Side-chain changes in a minibinder directed at dihydrofolate reductase

The target was dihydrofolate reductase from an unclassified Streptomyces.

Target sequence: MRKLIYGMNLSLDGYIAAPGDNLDWSIPSDELFQFWSDQLQATDLALYGRKLWQTMSSHWPTADQQPGATSADIEYARRWRDMSKVVFSSTIDKVDWNTRLVTSDAVAEITRLKAEDGGPMHIVGATLAGAAMRAGLIDEYMLATAPVLVGGGTPFFTVLDTWVNLNLVETRTFPGGVLLTRYETSR

Starting binder sequence: EEEAQALVRYLLAFPAIDGSRENQPAYNRALDARGERLGASPEAVALAKRVVSRVVDRVDEMERRLR

Predicted starting complex, target first:
């Protein structure tokens, strides 16, 4: 069995981007970046939709070669290049950076992958994660919550037909009042 | 430079929005806001915007190949 993890930075009221795709609310820190870098290392398989995979692959594989790259950038770039990935798309025909293309139904493939023996999977992006969440596939949530109410935008959580109970398994603070909470799905 | 890379990596570690051209203005506004918050030089913010522009251009190129 593989655990499926969904985690992002979000506002206190549950948004990953404010109205107008506004990202000004977020509170970065070296400690928070290192946390996400460590999550790449801990991830056995990352699951991407097309557009976010294209975005990540347009920056991270060569980020270590850019002027001003620090050890943090070099480490993140290497971890991202080496991490095993699946991208779900019926439209692209070329993938790189240790990536497998899946052109079939994402929920069905994620279900199959969860049944395999292996390490944890991390699902990236609200659209793909929303599909997995509606299908009851998420085993763990990682919420890096900024102390801000943005009043709308792109939600971290999708609309669900039934409640999903969670157990708190970790809390951690980061500079700027950012709170990490890790929850596992109660099954 | 290091300041510019710091501005970029915070946006692209687990991006909330994709790097399509329509989203470039949102990235640029976020870079202005973060530059102000972190006291980054105008040059560092401008360099970070050029990095984002390159990301947008590469995503746009990949989009064209979908035809």
């Amino acid at each position: 069995m593989r655990k499926l993890i969904y985690g992002m930075n979000l506002s206190l009221d549950g948004y990953i981007a404010a109205p107008g795709d506004n990202l000004d609310w977020s509170i970065p820190s070296d400690e928070l970046f290192q946390f996400w870098s460590d999550q790449l290392q801990a991830t056995d398989l990352a699951l991407y939709g097309r557009k976010l995979w294209q975005t990540m692959s347009s920056h991270w594989p060569t980020a270590d070669q850019q002027p001003g790259a620090t050890s943090a950038d070099i480490e993140y770039a290497r971890r991202w290049r080496d991490m095993s990935k699946v991208v779900f798309s019926s439209t692209i025909d070329k993938v790189d950076w240790n990536t497998r293309l899946v052109t079939s139904d994402a929920v069905a493939e994620i279900t199959r992958l969860k049944a395999e023996d292996g390490g944890p999977m991390h699902i990236v992006g609200a659209t793909l994660a929303g599909a997995a969440m509606r299908a009851g596939l998420i085993d763990e949530y990682m919420l890096a919550t900024a102390p801000v109410l943005v009043g709308g935008g792109t939600p971290f959580f999708t609309v669900l037909d039934t409640w999903v109970n969670l157990n708190l398994v970790e809390t951690r603070t980061f500079p700027g009042g950012v709170l990490l909470t890790r929850y596992e799905t109660s099954r | 430079e290091e300041e510019a890379q710091a501005l970029v990596r915070y946006l692209l570690a687990f991006p909330a929005i994709d790097g399509s051209r329509e989203n470039q203005p949102a990235y640029n506004r976020a870079l202005d806001a973060r530059g102000e918050r972190l006291g980054a030089s105008p040059e560092a913010v401008a360099l970070a915007k050029r990095v984002v522009s390159r990301v947008v251009d590469r995503v746009d190129e990949m989009e064209r190949r979908l035809r």

All structures and outcomes described here are predictions from a structural model and have not been verified by measurement.

The first design carried E63D in the binder's third helix, where the glutamate formed a salt bridge with target R50. The model indicated unaltered binding, and the starting sequence remained the working design. The aspartate paired with both R50 and K51 of the target, suggesting that either acid suited this basic patch.

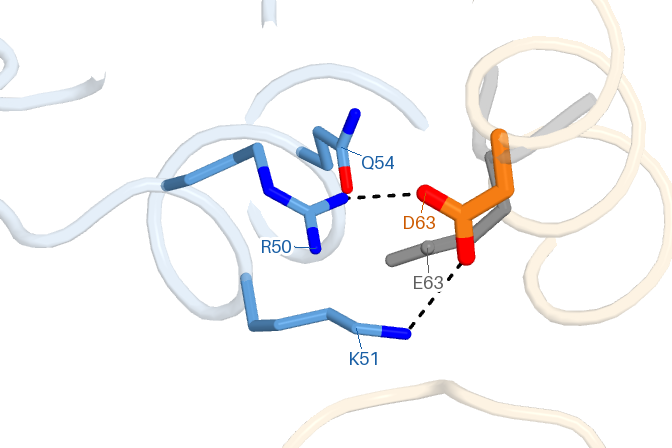
E63D near target R50, K51 and Q54, with the old side chain in gray, the new one in orange and target residues in blue. Dashes in these pictures mark polar contacts in a single prediction; the description keeps to bonds found in a majority of the models.

A16F altered the loop after the binder's first helix, where the alanine lay against target I16. Predicted binding fell sharply, and the change was discarded. The phenylalanine met target N9 and P28 instead, while binder I17 lost target D21 and L23, and binder G19 lost its hydrogen bond to target T55. The ring was probably too bulky for the site and displaced the loop.

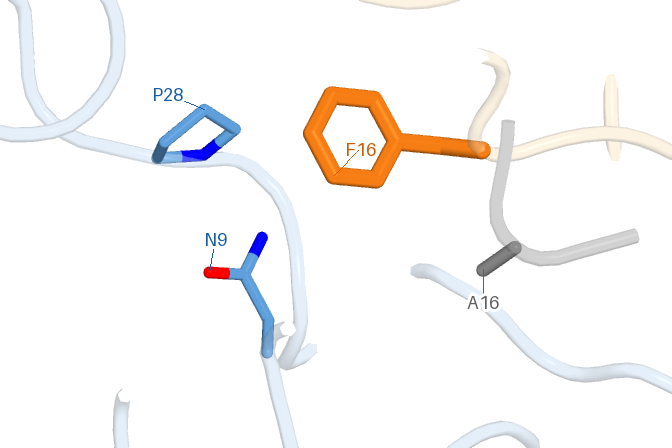
A16F near target N9 and P28, with the old binder laid onto the new pose.

V51R replaced a third-helix valine that only grazed target H59 and Q66. With this change the binder was expected to bind better, and it became the working design. The arginine rested against target P67 and hydrogen-bonded to its backbone, so the longer side chain apparently bridged a gap that valine could not.

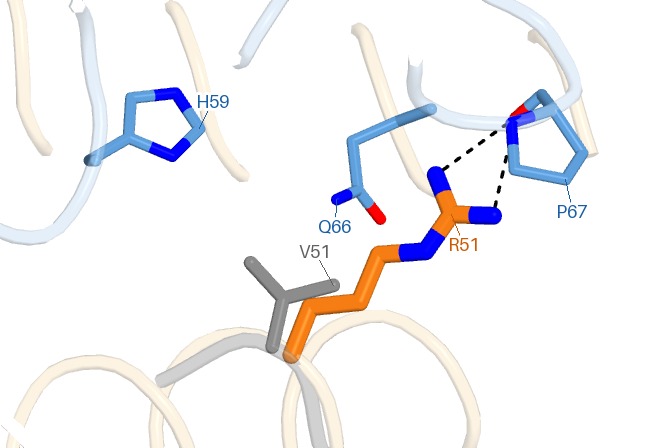
V51R with target H59, Q66 and P67.

F14N changed a loop phenylalanine that nestled among target G7, M8, W36 and H122. The variant had lower predicted affinity than the working design and was set aside. Asparagine made only glancing contact with target L23, S26 and M56, probably being too small and polar to fill the pocket that held the ring.

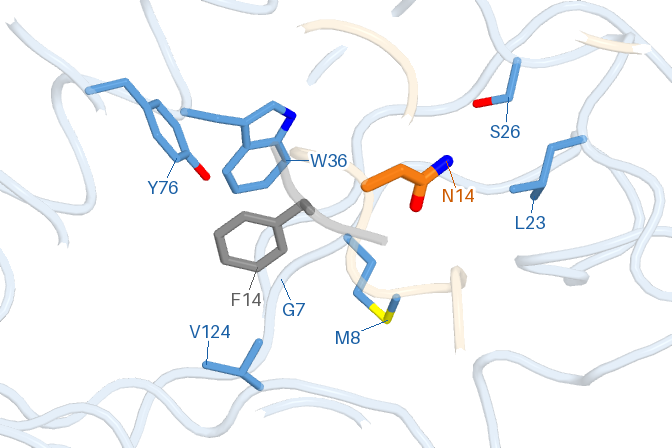
F14N with target G7, M8, L23, S26, W36, Y76 and V124.

R9P fell in the first helix, where the arginine formed salt bridges with target D30 and D73, hydrogen-bonded to T70, and lay along F33, W60 and A72. The modelled interface was far worse than that of the working design, and the change was rejected. Proline merely brushed target F33. It removed both the charge and the long side chain, and may also have distorted the helix.

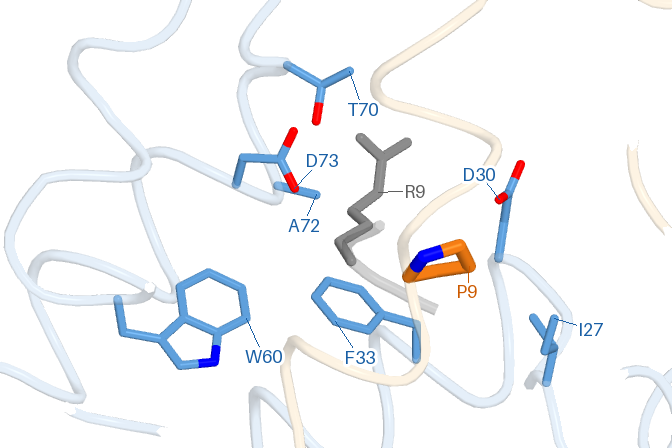
R9P with target D30, F33, W60, T70, A72 and D73.

R67E reversed the charge of the binder's terminal residue, which had no stable contact with the target. It was predicted to leave binding as it was, and was not retained. The glutamate found no lasting partner either, as would be expected outside the interface.

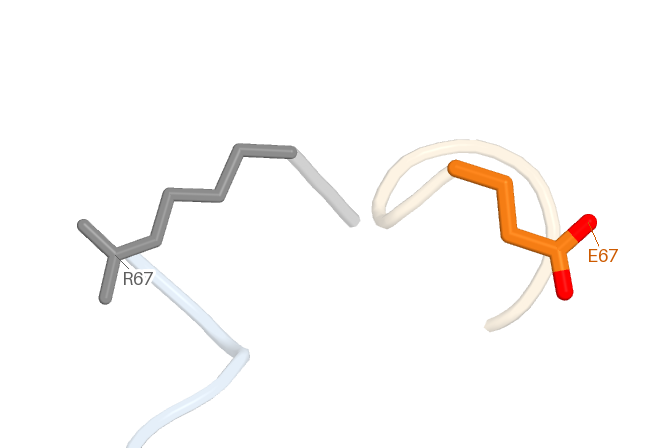
R67E, with the old binder laid onto the new pose and no target residue near enough to draw.

R34E reversed a charge in the second helix, where the arginine hydrogen-bonded to target S26. The model reported impaired binding, so the arginine stayed. Glutamate touched target I27 but lost the hydrogen bond, and binder R9 lost its salt bridge to target D30. An acid may have been unwelcome beside a target loop already bearing D24 and D30.

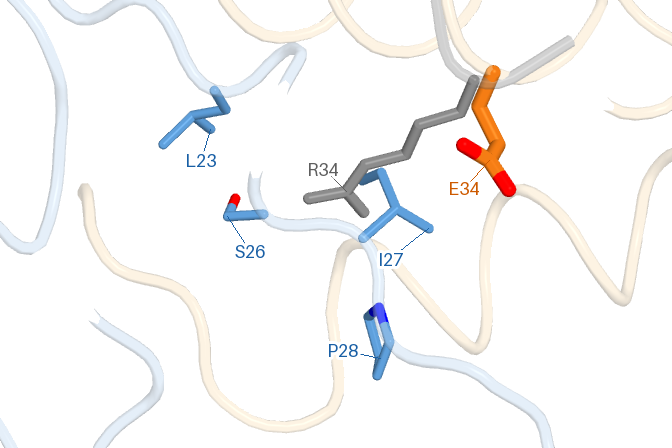
R34E with target L23, S26, I27 and P28.

Y10F removed the hydroxyl from a first-helix tyrosine that contacted target P28, S29 and F33 and hydrogen-bonded to D30. According to the model, binding moved neither up nor down, and the tyrosine was kept. Phenylalanine touched all of these residues without the hydrogen bond, implying that the ring mattered more than its hydroxyl.

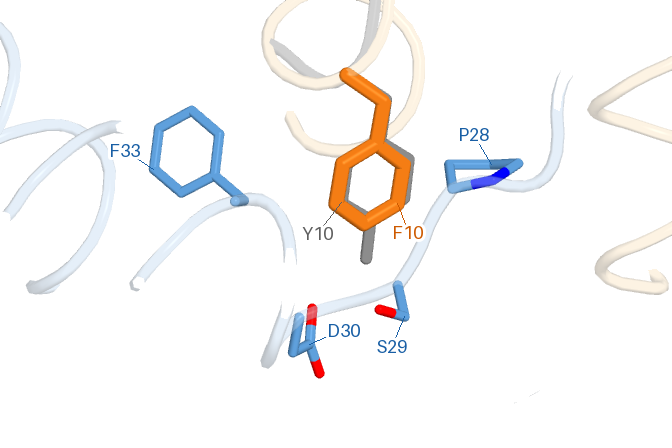
Y10F with target P28, S29, D30 and F33.

L66I changed a leucine near the end of the third helix that leaned on target R50, T91 and I92. Adopting it would have brought no predicted change in binding, and the working design stood. Isoleucine retained only target T91, so the other contacts at this edge probably contributed little.

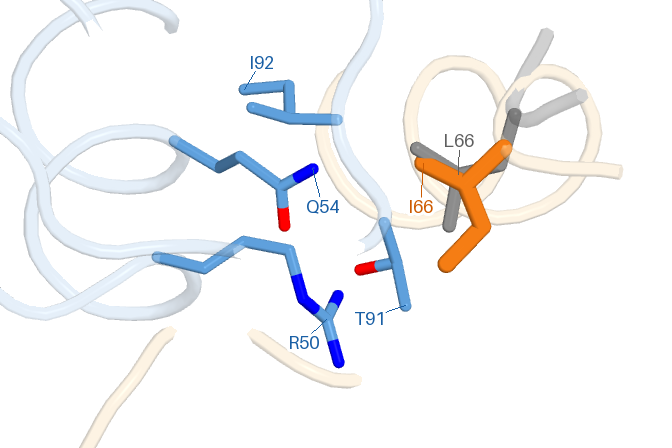
L66I with target R50, Q54, T91 and I92.

L12S altered a first-helix leucine that lay against target H59 and made a backbone hydrogen bond to W60. Computed affinity was far lower than that of the working design, and the variant was dropped. Serine scarcely reached target M56 and W60, and the hydrogen bond disappeared. The leucine's nonpolar bulk probably held this part of the helix against the target.

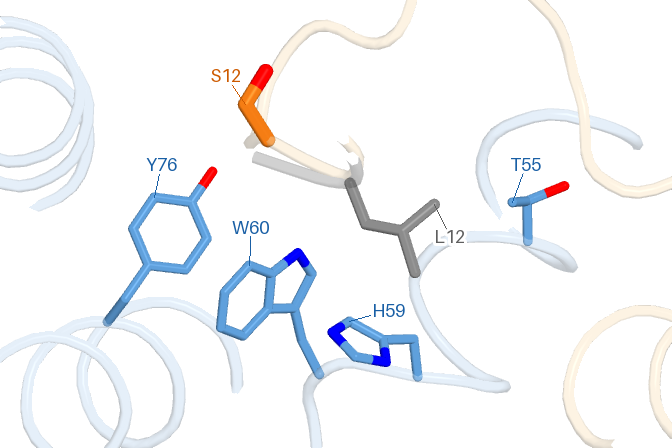
L12S with target T55, H59, W60 and Y76.

G19A added a methyl group to a loop glycine whose backbone hydrogen-bonded to target T55. The modelled interface was better than that of the working design, and G19A was carried forward with V51R. Alanine preserved the bond and added nonpolar contact with the same threonine. It may also have stiffened the loop in a favorable shape.

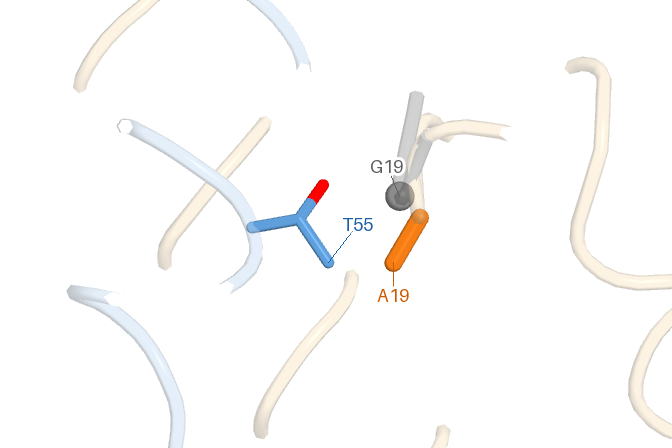
G19A with target T55.

A13D placed an acid at the end of the first helix, where the alanine touched target F33 and Y76 and bonded to Y76 through its backbone. The prediction was for no effect on binding, and the change was not taken up. Aspartate kept all of these interactions, which may explain why a charge was tolerated beside aromatic residues.

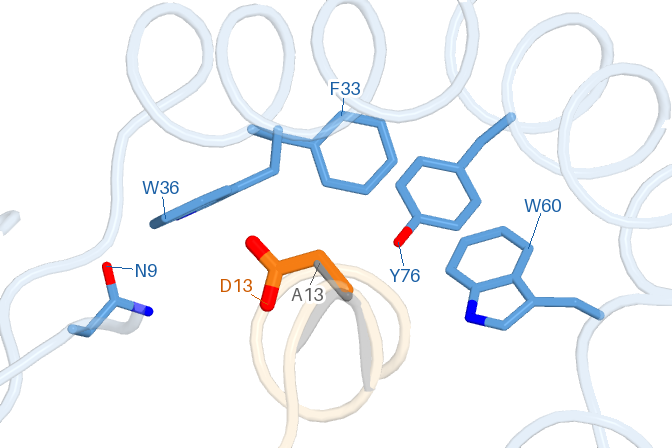
A13D with target F33, W36, W60 and Y76.

R34W replaced the second-helix arginine, which now lay against target P28 as well as hydrogen-bonding to S26. The model indicated improved binding, and the change joined the working design. Tryptophan covered target S26 and P28 and hydrogen-bonded to the backbone of L23 and S26. Its broad ring probably fitted this loop more closely while still supplying a hydrogen-bond donor, which glutamate had lacked.

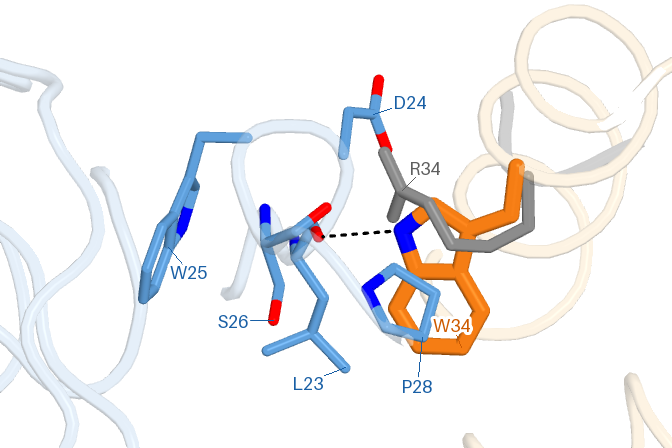
R34W with target L23, D24, W25, S26 and P28.

R37Y lay one helical turn further on, where the arginine hydrogen-bonded to the backbone of target D24 and S26. Predicted binding stayed about level, and the working design was unchanged. Tyrosine gave up those bonds and settled against target I27 and P28, apparently an even exchange of polar for nonpolar contact.

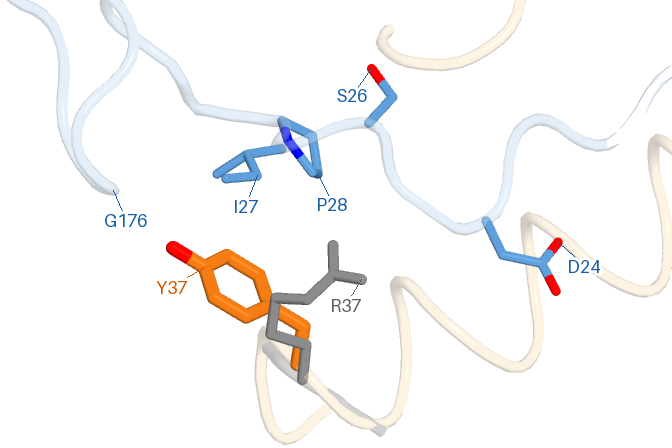
R37Y with target D24, S26, I27 and P28.

R9W substituted the first-helix arginine that paired with target D30 and D73, bonded to T70 and ran alongside F33, W60 and A72. A binder bearing it was expected to bind less well, and it was not kept. Tryptophan maintained contact with target F33, W60 and A72 but lost the salt bridges and the bond to T70. Bulk thus seemed to supply only part of arginine's contribution, consistent with the larger loss on introducing proline.

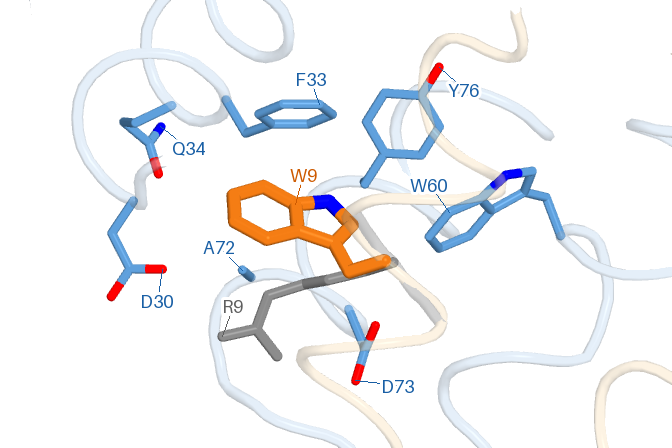
R9W with target D30, F33, W60, A72 and D73.

A13M lengthened the binder alanine that adjoined target F33 and Y76. The variant's computed affinity resembled that of the working design, which was retained. Methionine kept F33 and the backbone bond to Y76 and extended to target P28, L32 and W36. Binder Y10 and W34 each lost some contact, possibly cancelling the gain.

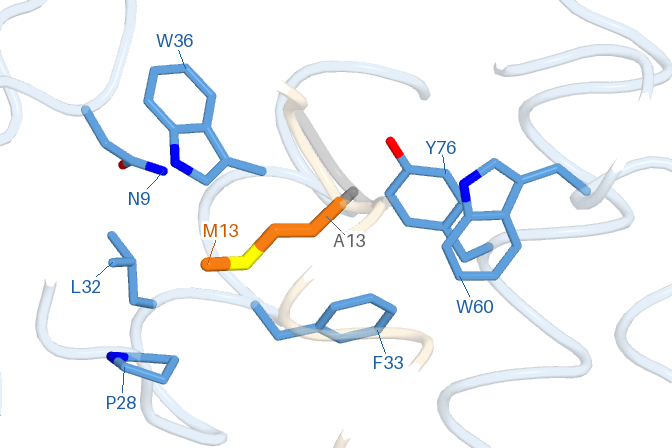
A13M with target P28, L32, F33, W36 and Y76.

A13N put an amide at the same position beside target F33 and Y76. The modelled interface was about equal to that of the working design, and alanine again remained. Asparagine touched target F33, W36 and Y76 and hydrogen-bonded to Y76. Every residue tried here kept F33 and a bond to Y76, which perhaps mattered more than side-chain identity.

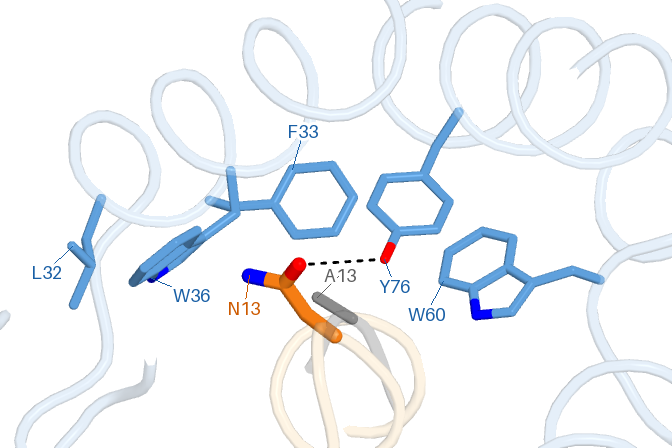
A13N with target F33, W36, W60 and Y76.

L11I changed a first-helix leucine that only skimmed target L23. It was predicted to make no appreciable difference and was not adopted. Isoleucine had no persistent target contact, suggesting that this position contributed little directly.

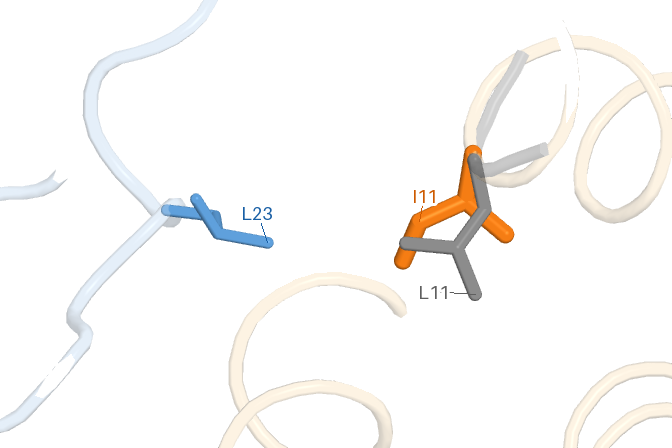
L11I with target L23.

The best design overall combined G19A/R34W/V51R. It was predicted to bind far better than the starting design, and its interface was modelled with confidence.

Final binder sequence: EEEAQALVRYLLAFPAIDASRENQPAYNRALDAWGERLGASPEAVALAKRRVSRVVDRVDEMERRLR

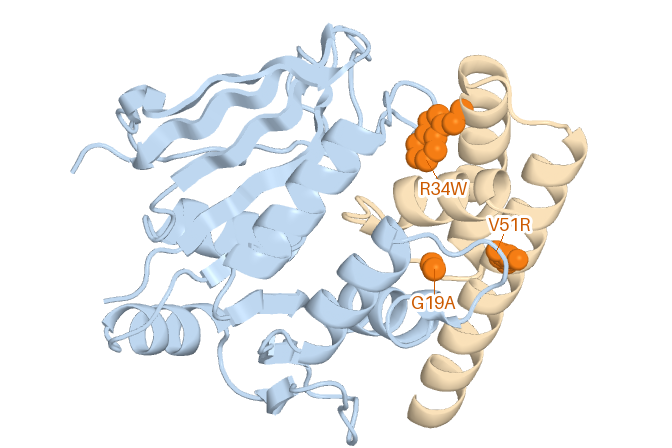
The final complex, with the target in pale blue, the binder in pale orange and side chains differing from the start as orange spheres.

Taken together, the predictions favored an interface anchored by the binder's first helix and the following loop. They favored arginine at binder position 9, between target D30 and D73; a sizeable nonpolar residue at 12, against target H59 and W60; and an aromatic ring at 14, beside target M8, W36 and H122. Small residues suited the loop, with alanine at 16 against target I16 and at 19 against T55. Around this core, the model preferred tryptophan at 34, along target L23 to P28, and arginine at 51, reaching target P67.

Binder position 10 accepted either ring tested, 13 accepted varied chemistry, and the changes tried at 11, 37, 63, 66 and 67 were neutral. The predictions argued against proline or tryptophan at 9, smaller polar residues at 12 and 14, a bulky ring at 16 and an acid at 34.